Sequence changes in a nanobody designed against an actinomycete glutathione S-transferase

Target, glutathione S-transferase from Actinomycetes: MSPHRLFHLVPEAGWRGTGEAYAPDSLRTEGFVHLSTAAQVAGTAGRFFADVDDLLVLHVEVPTDDPHLRWEPAEGPRGTDDFPHYHRALPRHYVVATSRWRSGADRLGRES

Starting nanobody (VHH): EVQLVESGGGVVQPGGSLRLSCAASGFTFLPHAMYWYRQAAGIERELIASIALVGSTNYVDSVKGRFTISRDNSENTMYLQMNSLRAEDTGLYYCAALVIDPEDLPDAVLYWGQGTLVTVSS

Folding the sequences together gives this model.
Amino acid sequence: MSPHRLFHLVPEAGWRGTGEAYAPDSLRTEGFVHLSTAAQVAGTAGRFFADVDDLLVLHVEVPTDDPHLRWEPAEGPRGTDDFPHYHRALPRHYVVATSRWRSGADRLGRES
Amino acid sequence: EVQLVESGGGVVQPGGSLRLSCAASGFTFLPHAMYWYRQAAGIERELIASIALVGSTNYVDSVKGRFTISRDNSENTMYLQMNSLRAEDTGLYYCAALVIDPEDLPDAVLYWGQGTLVTVSS
Repeated sequence: MSPHRLFHLVPEAGWRGTGEAYAPDSLRTEGFVHLSTAAQVAGTAGRFFADVDDLLVLHVEVPTDDPHLRWEPAEGPRGTDDFPHYHRALPRHYVVATSRWRSGADRLGRES
Repeated sequence: EVQLVESGGGVVQPGGSLRLSCAASGFTFLPHAMYWYRQAAGIERELIASIALVGSTNYVDSVKGRFTISRDNSENTMYLQMNSLRAEDTGLYYCAALVIDPEDLPDAVLYWGQGTLVTVSS
């Protein structure tokens, strides 16, 4: 089975460090690292990162049998499906690429 | 040049159906995901349905069971089948597409269409 290809949004200043694992503040405050599927990532960027000028998208491959990846509901003003949460510090070698997030860079209509 | 063009909007009575299309062109790679957003007058644009290149889908609760998102990768076109339409479904429906170049990854870009109007009139 192919590993899960997931995404993590982080301001560029927050994607620094050394060692074998990545531990964003959510790991301490909520107990897990927030991830998104491709279907979910644009919604997350718009809801939580709209004001971030230098937003990175980490491309994360999680082995299908990794027991720390759990699919759990995320509460918010609108109901959503389950979201992938990684319940440990994320191994840095799971991050296979990074991209800069661009929204509206080639919009064909006006945003509200 | 990248373009997303929505079509299929119109006026329909409550309980009716419409099928929206979003034709995508100018992409070097198939979009990693495509999205339908809806904007009613005086309200922020909201994500209502999404579909990944690998086929997974997501819906907000207000449309689950009534709307079905699909995509045809050979035509690079996404669809939204809307059944059992209600007055609160009235709004401007936007297509969006997330494009990521896996070999040259400077940007992950969310592109937007112009929108197609759906009016559900009693």

The site on the target combines a helix running from Ala38 to Gly43, a strand surface that includes Phe7, His59 and Ala97 through Gly104, and a loop from Arg78 to Asp81. Residues are numbered sequentially along each chain, not by an antibody scheme, and every mutation is in the nanobody. All structures and changes in binding are computed predictions, not measurements. Each round makes one mutation in the incumbent, the best design so far, and is judged against it.

Does Ser50Gly cost us anything in binding to the target?

Result: No, it gains predicted binding and becomes the incumbent. This CDR2 serine rests against target Ala39 and hydrogen-bonds to its backbone, whereas glycine hardly reaches it. Binder Leu47 now meets target Gly43, and binder Asn58 trades a hydrogen bond to target Asp81 for one to Gln40. Removing the side chain may let its neighbors settle against the helix.

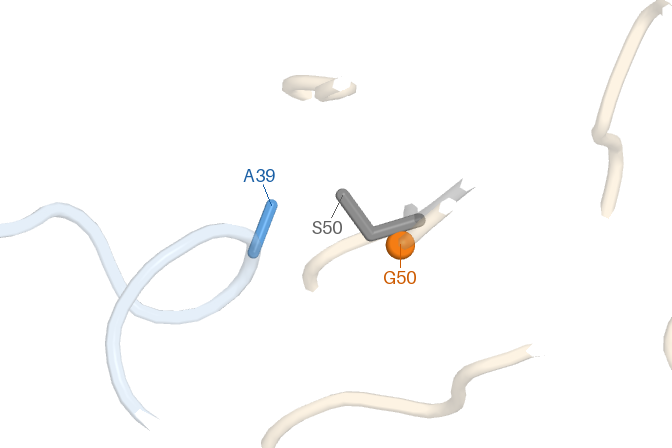
Ser50Gly is shown with target Ala39, the old residue in gray, the new one in orange and the target in blue. Only one of the repeated predictions is pictured each time, with dashes for its possible hydrogen bonds; the description keeps to bonds found in a majority of the models.

Is Val109Asp harmful or helpful?

Result: Very harmful, by the prediction. Both side chains at this CDR3 position lie against target Arg102, but aspartate forms no salt bridge with it. The residues on either side pair with the target's backbone, so valine's preference for an extended strand may be what matters.

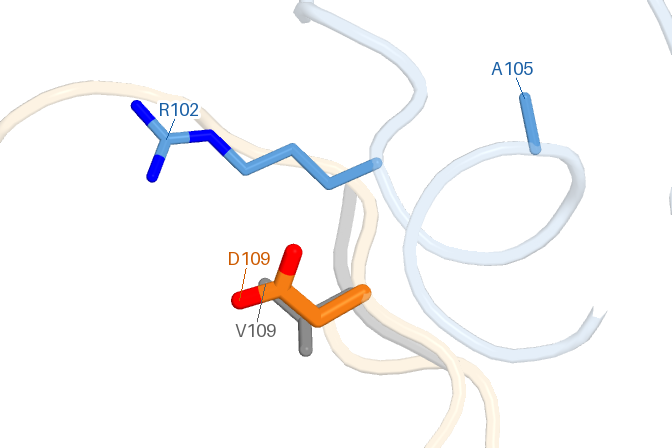
Val109Asp is shown with target Arg102 and Ala105.

Does Leu98Val improve complementarity at the interface with the target?

Result: No, predicted binding worsens. Either CDR3 residue touches target Trp101, but with valine, binder Pro102 leaves target His59 and Ala97. Leucine's longer reach probably fits the indole ring better.

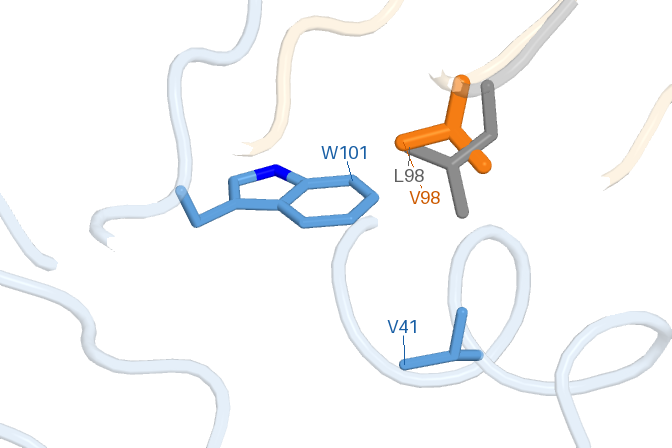
Leu98Val is shown with target Val41 and Trp101.

Does Val54Asp cost us anything in binding?

Result: No, predicted binding rises, and the mutation is carried forward. Neither residue at this CDR2 position keeps in contact with the target. Elsewhere, binder Glu46 gains a salt bridge to target Arg78, while binder Ile100 and Pro102 lose some packing. These contacts do not clearly explain the gain.

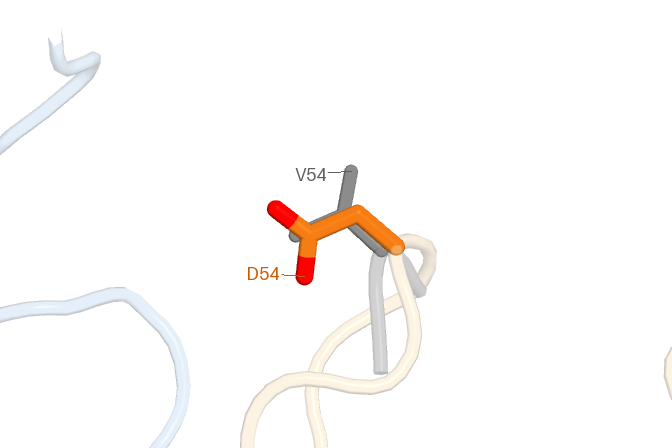
Val54Asp is shown with no target residue near enough to draw.

Is His32Asp harmful or helpful?

Result: Neither, apparently: predicted binding is about the same, and the incumbent stays. The CDR1 histidine leans on target Phe7, while aspartate only grazes target Ala38. That ring contact seems dispensable.

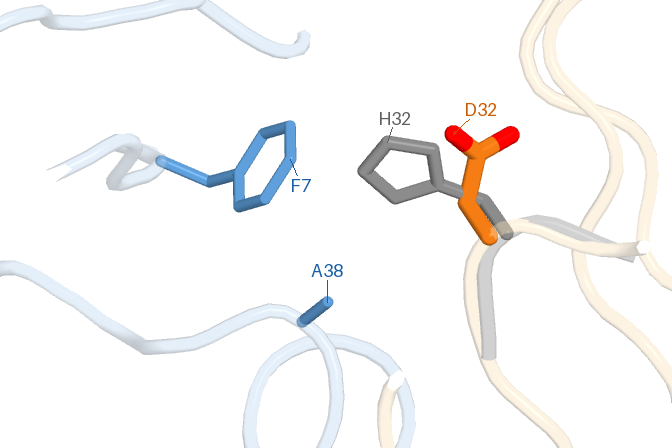
His32Asp is shown with target Phe7 and Ala38.

Does Asp107Met improve complementarity at the interface?

Result: No, computed binding is essentially unchanged, so aspartate remains. This CDR3 residue gives up its salt bridge to target Arg102, and methionine lies along both Arg100 and Arg102. The added packing may offset the lost charge pair.

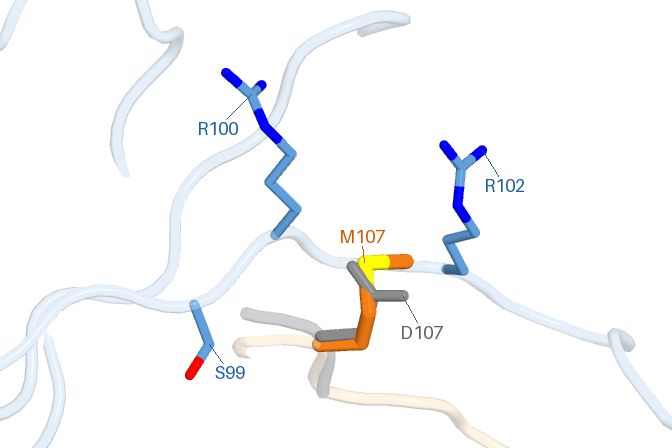
Asp107Met is shown with target Ser99, Arg100 and Arg102.

Does Tyr35Phe cost us anything in binding?

Result: Yes, a great deal of predicted binding is lost. The CDR1 ring still covers target Ala39 and Ala42, but without its hydroxyl it cannot hydrogen-bond to the backbone of Ala38. Binder Tyr59 and Asp61 also lose their backbone bonds to the target loop, suggesting that the hydroxyl helps position the wider interface.

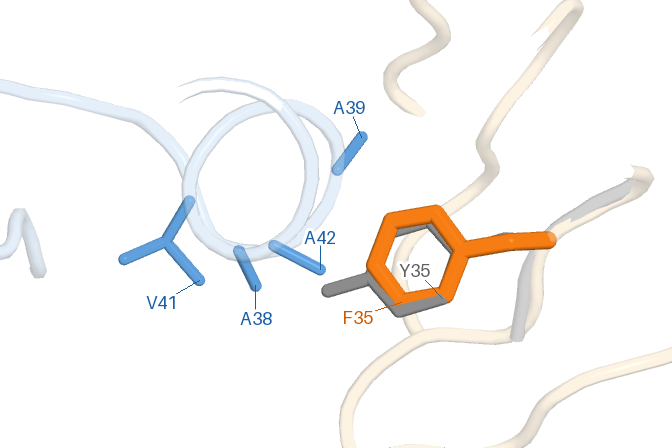
Tyr35Phe is shown with target Ala38, Ala39, Val41 and Ala42.

Is Ala108Glu harmful or helpful?

Result: Strongly harmful to modelled binding. This CDR3 alanine makes backbone hydrogen bonds with target Arg100 and Arg102. Glutamate reaches target Val57, Ser99 and Trp101 and hydrogen-bonds to Ser99, but the Arg102 bond disappears and the nanobody shifts on the target. A long, charged side chain seems to fit this partly hydrophobic spot poorly.

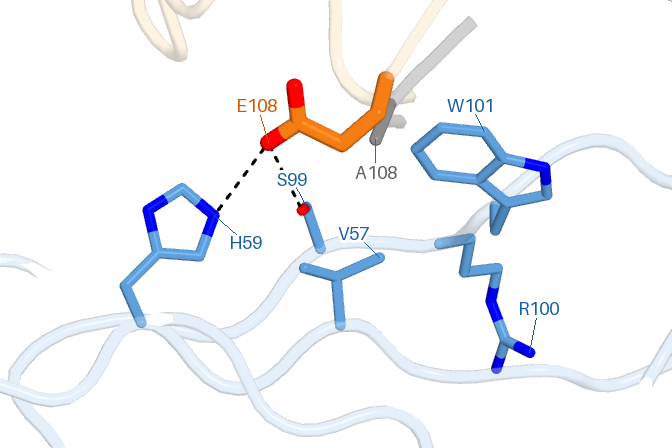
Ala108Glu is shown with target Val57, His59, Ser99, Arg100 and Trp101.

Does Leu110Met improve complementarity with the target?

Result: No, predicted binding weakens. This CDR3 leucine bridges target Ala42 and Trp101 while its backbone bonds to Arg102 and Gly104. Methionine keeps the packing but loses both bonds, so leucine's branched shape may seat the loop better.

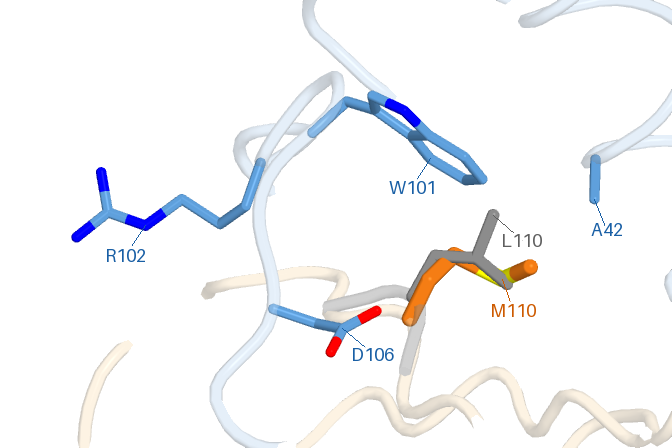
Leu110Met is shown with target Ala42, Trp101, Arg102 and Asp106.

Does Tyr35Trp cost us anything in binding?

Result: Yes, predicted binding falls sharply. No reliable arrangement of the complex emerges, so new contacts cannot be described. The bulkier indole presumably cannot reproduce tyrosine's fit against the helix or its hydroxyl bond to target Ala38.

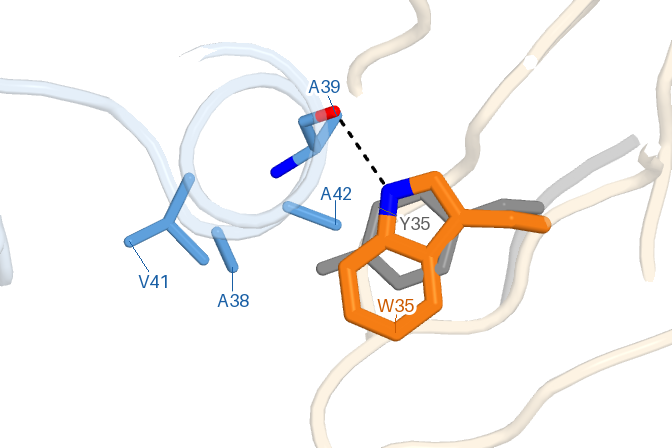
Tyr35Trp is shown with target Ala38, Ala39, Val41 and Ala42.

Is Pro106Thr harmful or helpful?

Result: Helpful, by the prediction, and this variant becomes the incumbent. Both CDR3 residues make a backbone hydrogen bond with target Arg100, and the salt bridge from binder Glu46 to target Arg78 is lost. The contacts leave the gain unexplained, though release from proline's ring may ease strand pairing.

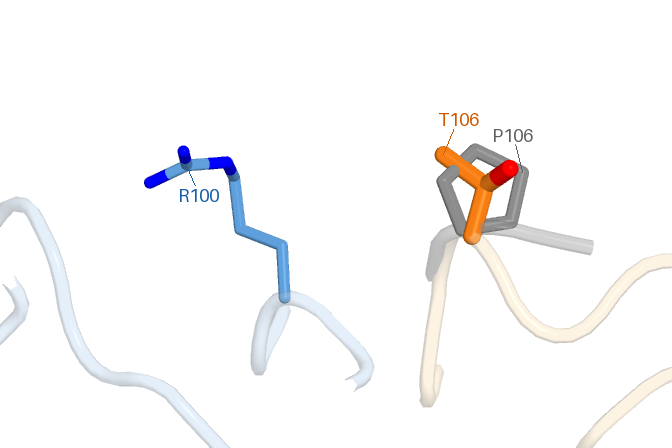
Pro106Thr is shown with target Arg100.

Does Ala108Asp improve complementarity at the interface?

Result: No, computed binding is far worse. Aspartate keeps both of alanine's backbone bonds and adds hydrogen bonds to target His59 and Ser99, while binder Leu105 loses its own bond to Ser99. As with glutamate, crowding a carboxylate into this spot probably costs more than the new bonds repay.

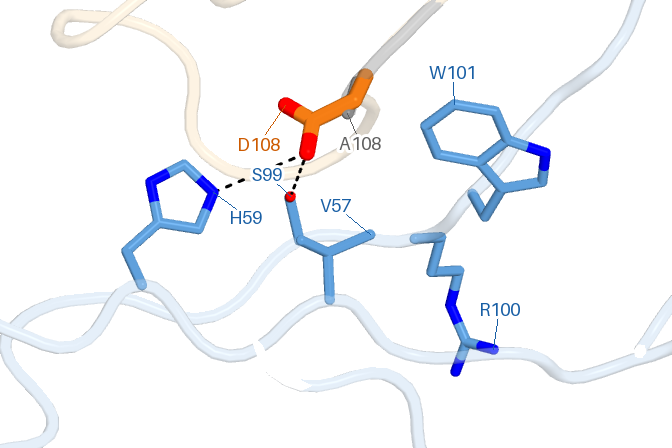
Ala108Asp is shown with target Val57, His59, Ser99, Arg100 and Trp101.

Does Leu110His cost us anything in binding?

Result: Yes, the predicted loss is large, and the nanobody can no longer be placed with confidence. In the incumbent, leucine nestles among target Ala42, Trp101 and Ser103. A polar imidazole is likely a poor match for that mostly nonpolar patch.

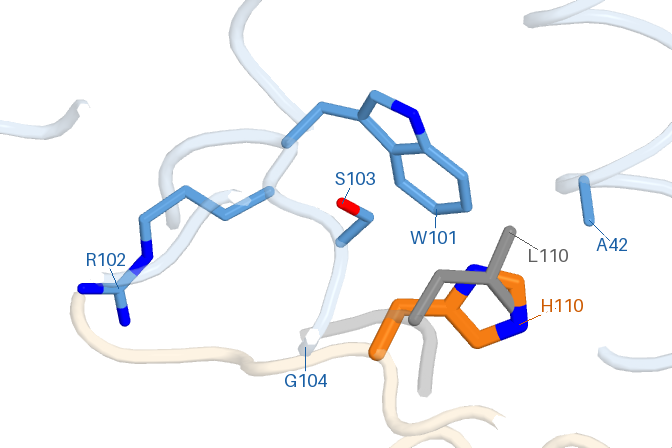
Leu110His is shown with target Ala42, Trp101, Arg102, Ser103 and Gly104.

Is Asp107Glu harmful or helpful?

Result: Neither, apparently: modelled binding holds, and the incumbent is retained. Glutamate preserves the packing and salt bridge with target Arg102. Together with the methionine variant, this suggests a position tolerant of changes in length and charge.

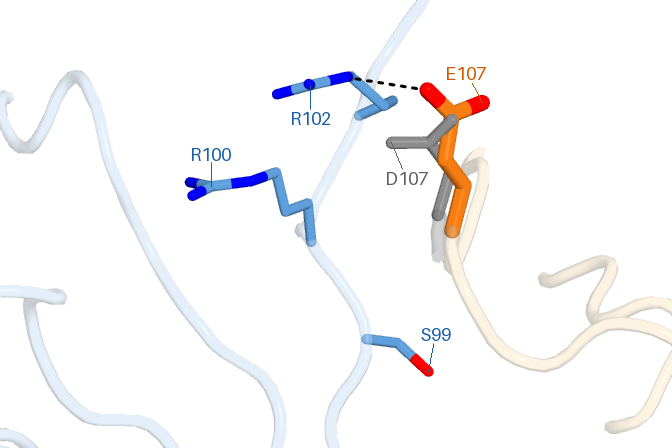
Asp107Glu is shown with target Ser99, Arg100 and Arg102.

Does Leu110Tyr improve complementarity with the target?

Result: No, predicted binding worsens. Tyrosine keeps the backbone bonds and the contact with target Trp101, but loses Ala42 and Ser103. The flat ring seems unable to fill the space between helix and strand as leucine does.

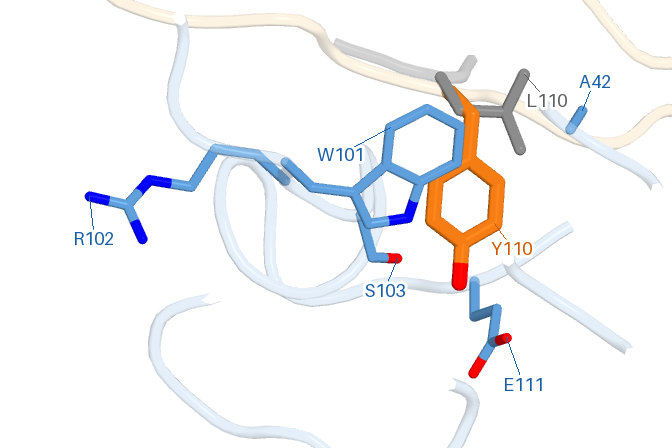
Leu110Tyr is shown with target Ala42, Trp101, Arg102, Ser103 and Glu111.

Does Ile51Trp cost us anything in binding?

Result: Yes, predicted binding drops steeply. Either CDR2 residue only brushes target Ala39. Binder Ala52 gains contact with the helix, but hydrogen bonds from binder Asn58 to target Gln40 and from binder Trp112 to target Ser103 vanish. The effect is probably indirect, with the bulky ring distorting CDR2.

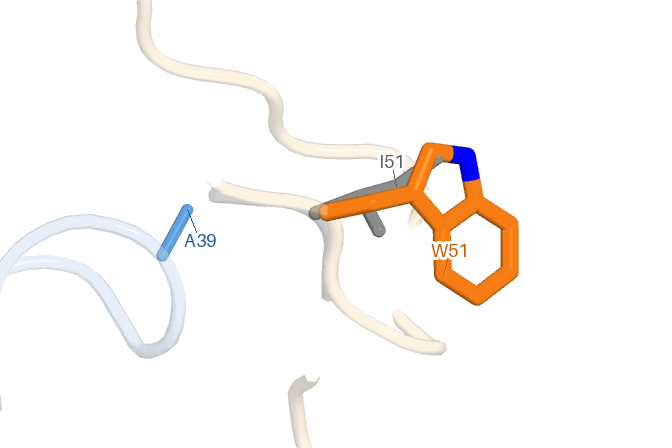
Ile51Trp is shown with target Ala39.

The best design overall is Ser50Gly + Val54Asp + Pro106Thr, which is predicted to bind far better than the start, with a confidently modelled interface.

Its sequence: EVQLVESGGGVVQPGGSLRLSCAASGFTFLPHAMYWYRQAAGIERELIAGIALDGSTNYVDSVKGRFTISRDNSENTMYLQMNSLRAEDTGLYYCAALVIDPEDLTDAVLYWGQGTLVTVSS

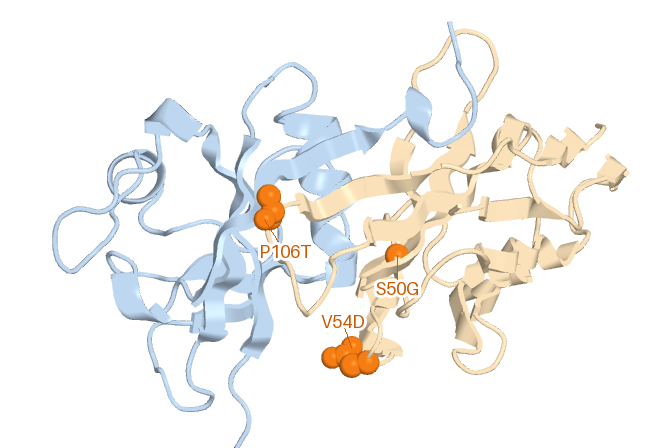
The final complex is shown with the target in pale blue, the nanobody in pale orange and Ser50Gly + Val54Asp + Pro106Thr as orange spheres.

What does this target want from a binder? The predictions favor a CDR3 whose backbone pairs with target Arg100, Arg102 and Gly104. Along that binder segment they prefer threonine to proline at 106, a small uncharged alanine at 108, valine at 109 and leucine at 110, which joins binder Leu98 against target Trp101. Facing the helix, they favor tyrosine with its hydroxyl at binder position 35 and glycine at 50, while binder Tyr59, Asp61 and Lys64 hold the target loop. Aspartate is preferred to valine at 54 for no clear reason, and positions 32 and 107 tolerate the changes tried.

The predictions argue against acids at 108 or 109 despite the nearby target arginines, against phenylalanine or tryptophan at 35, and against a shorter side chain at 98, a bulky one at 51, or methionine or a ring at 110.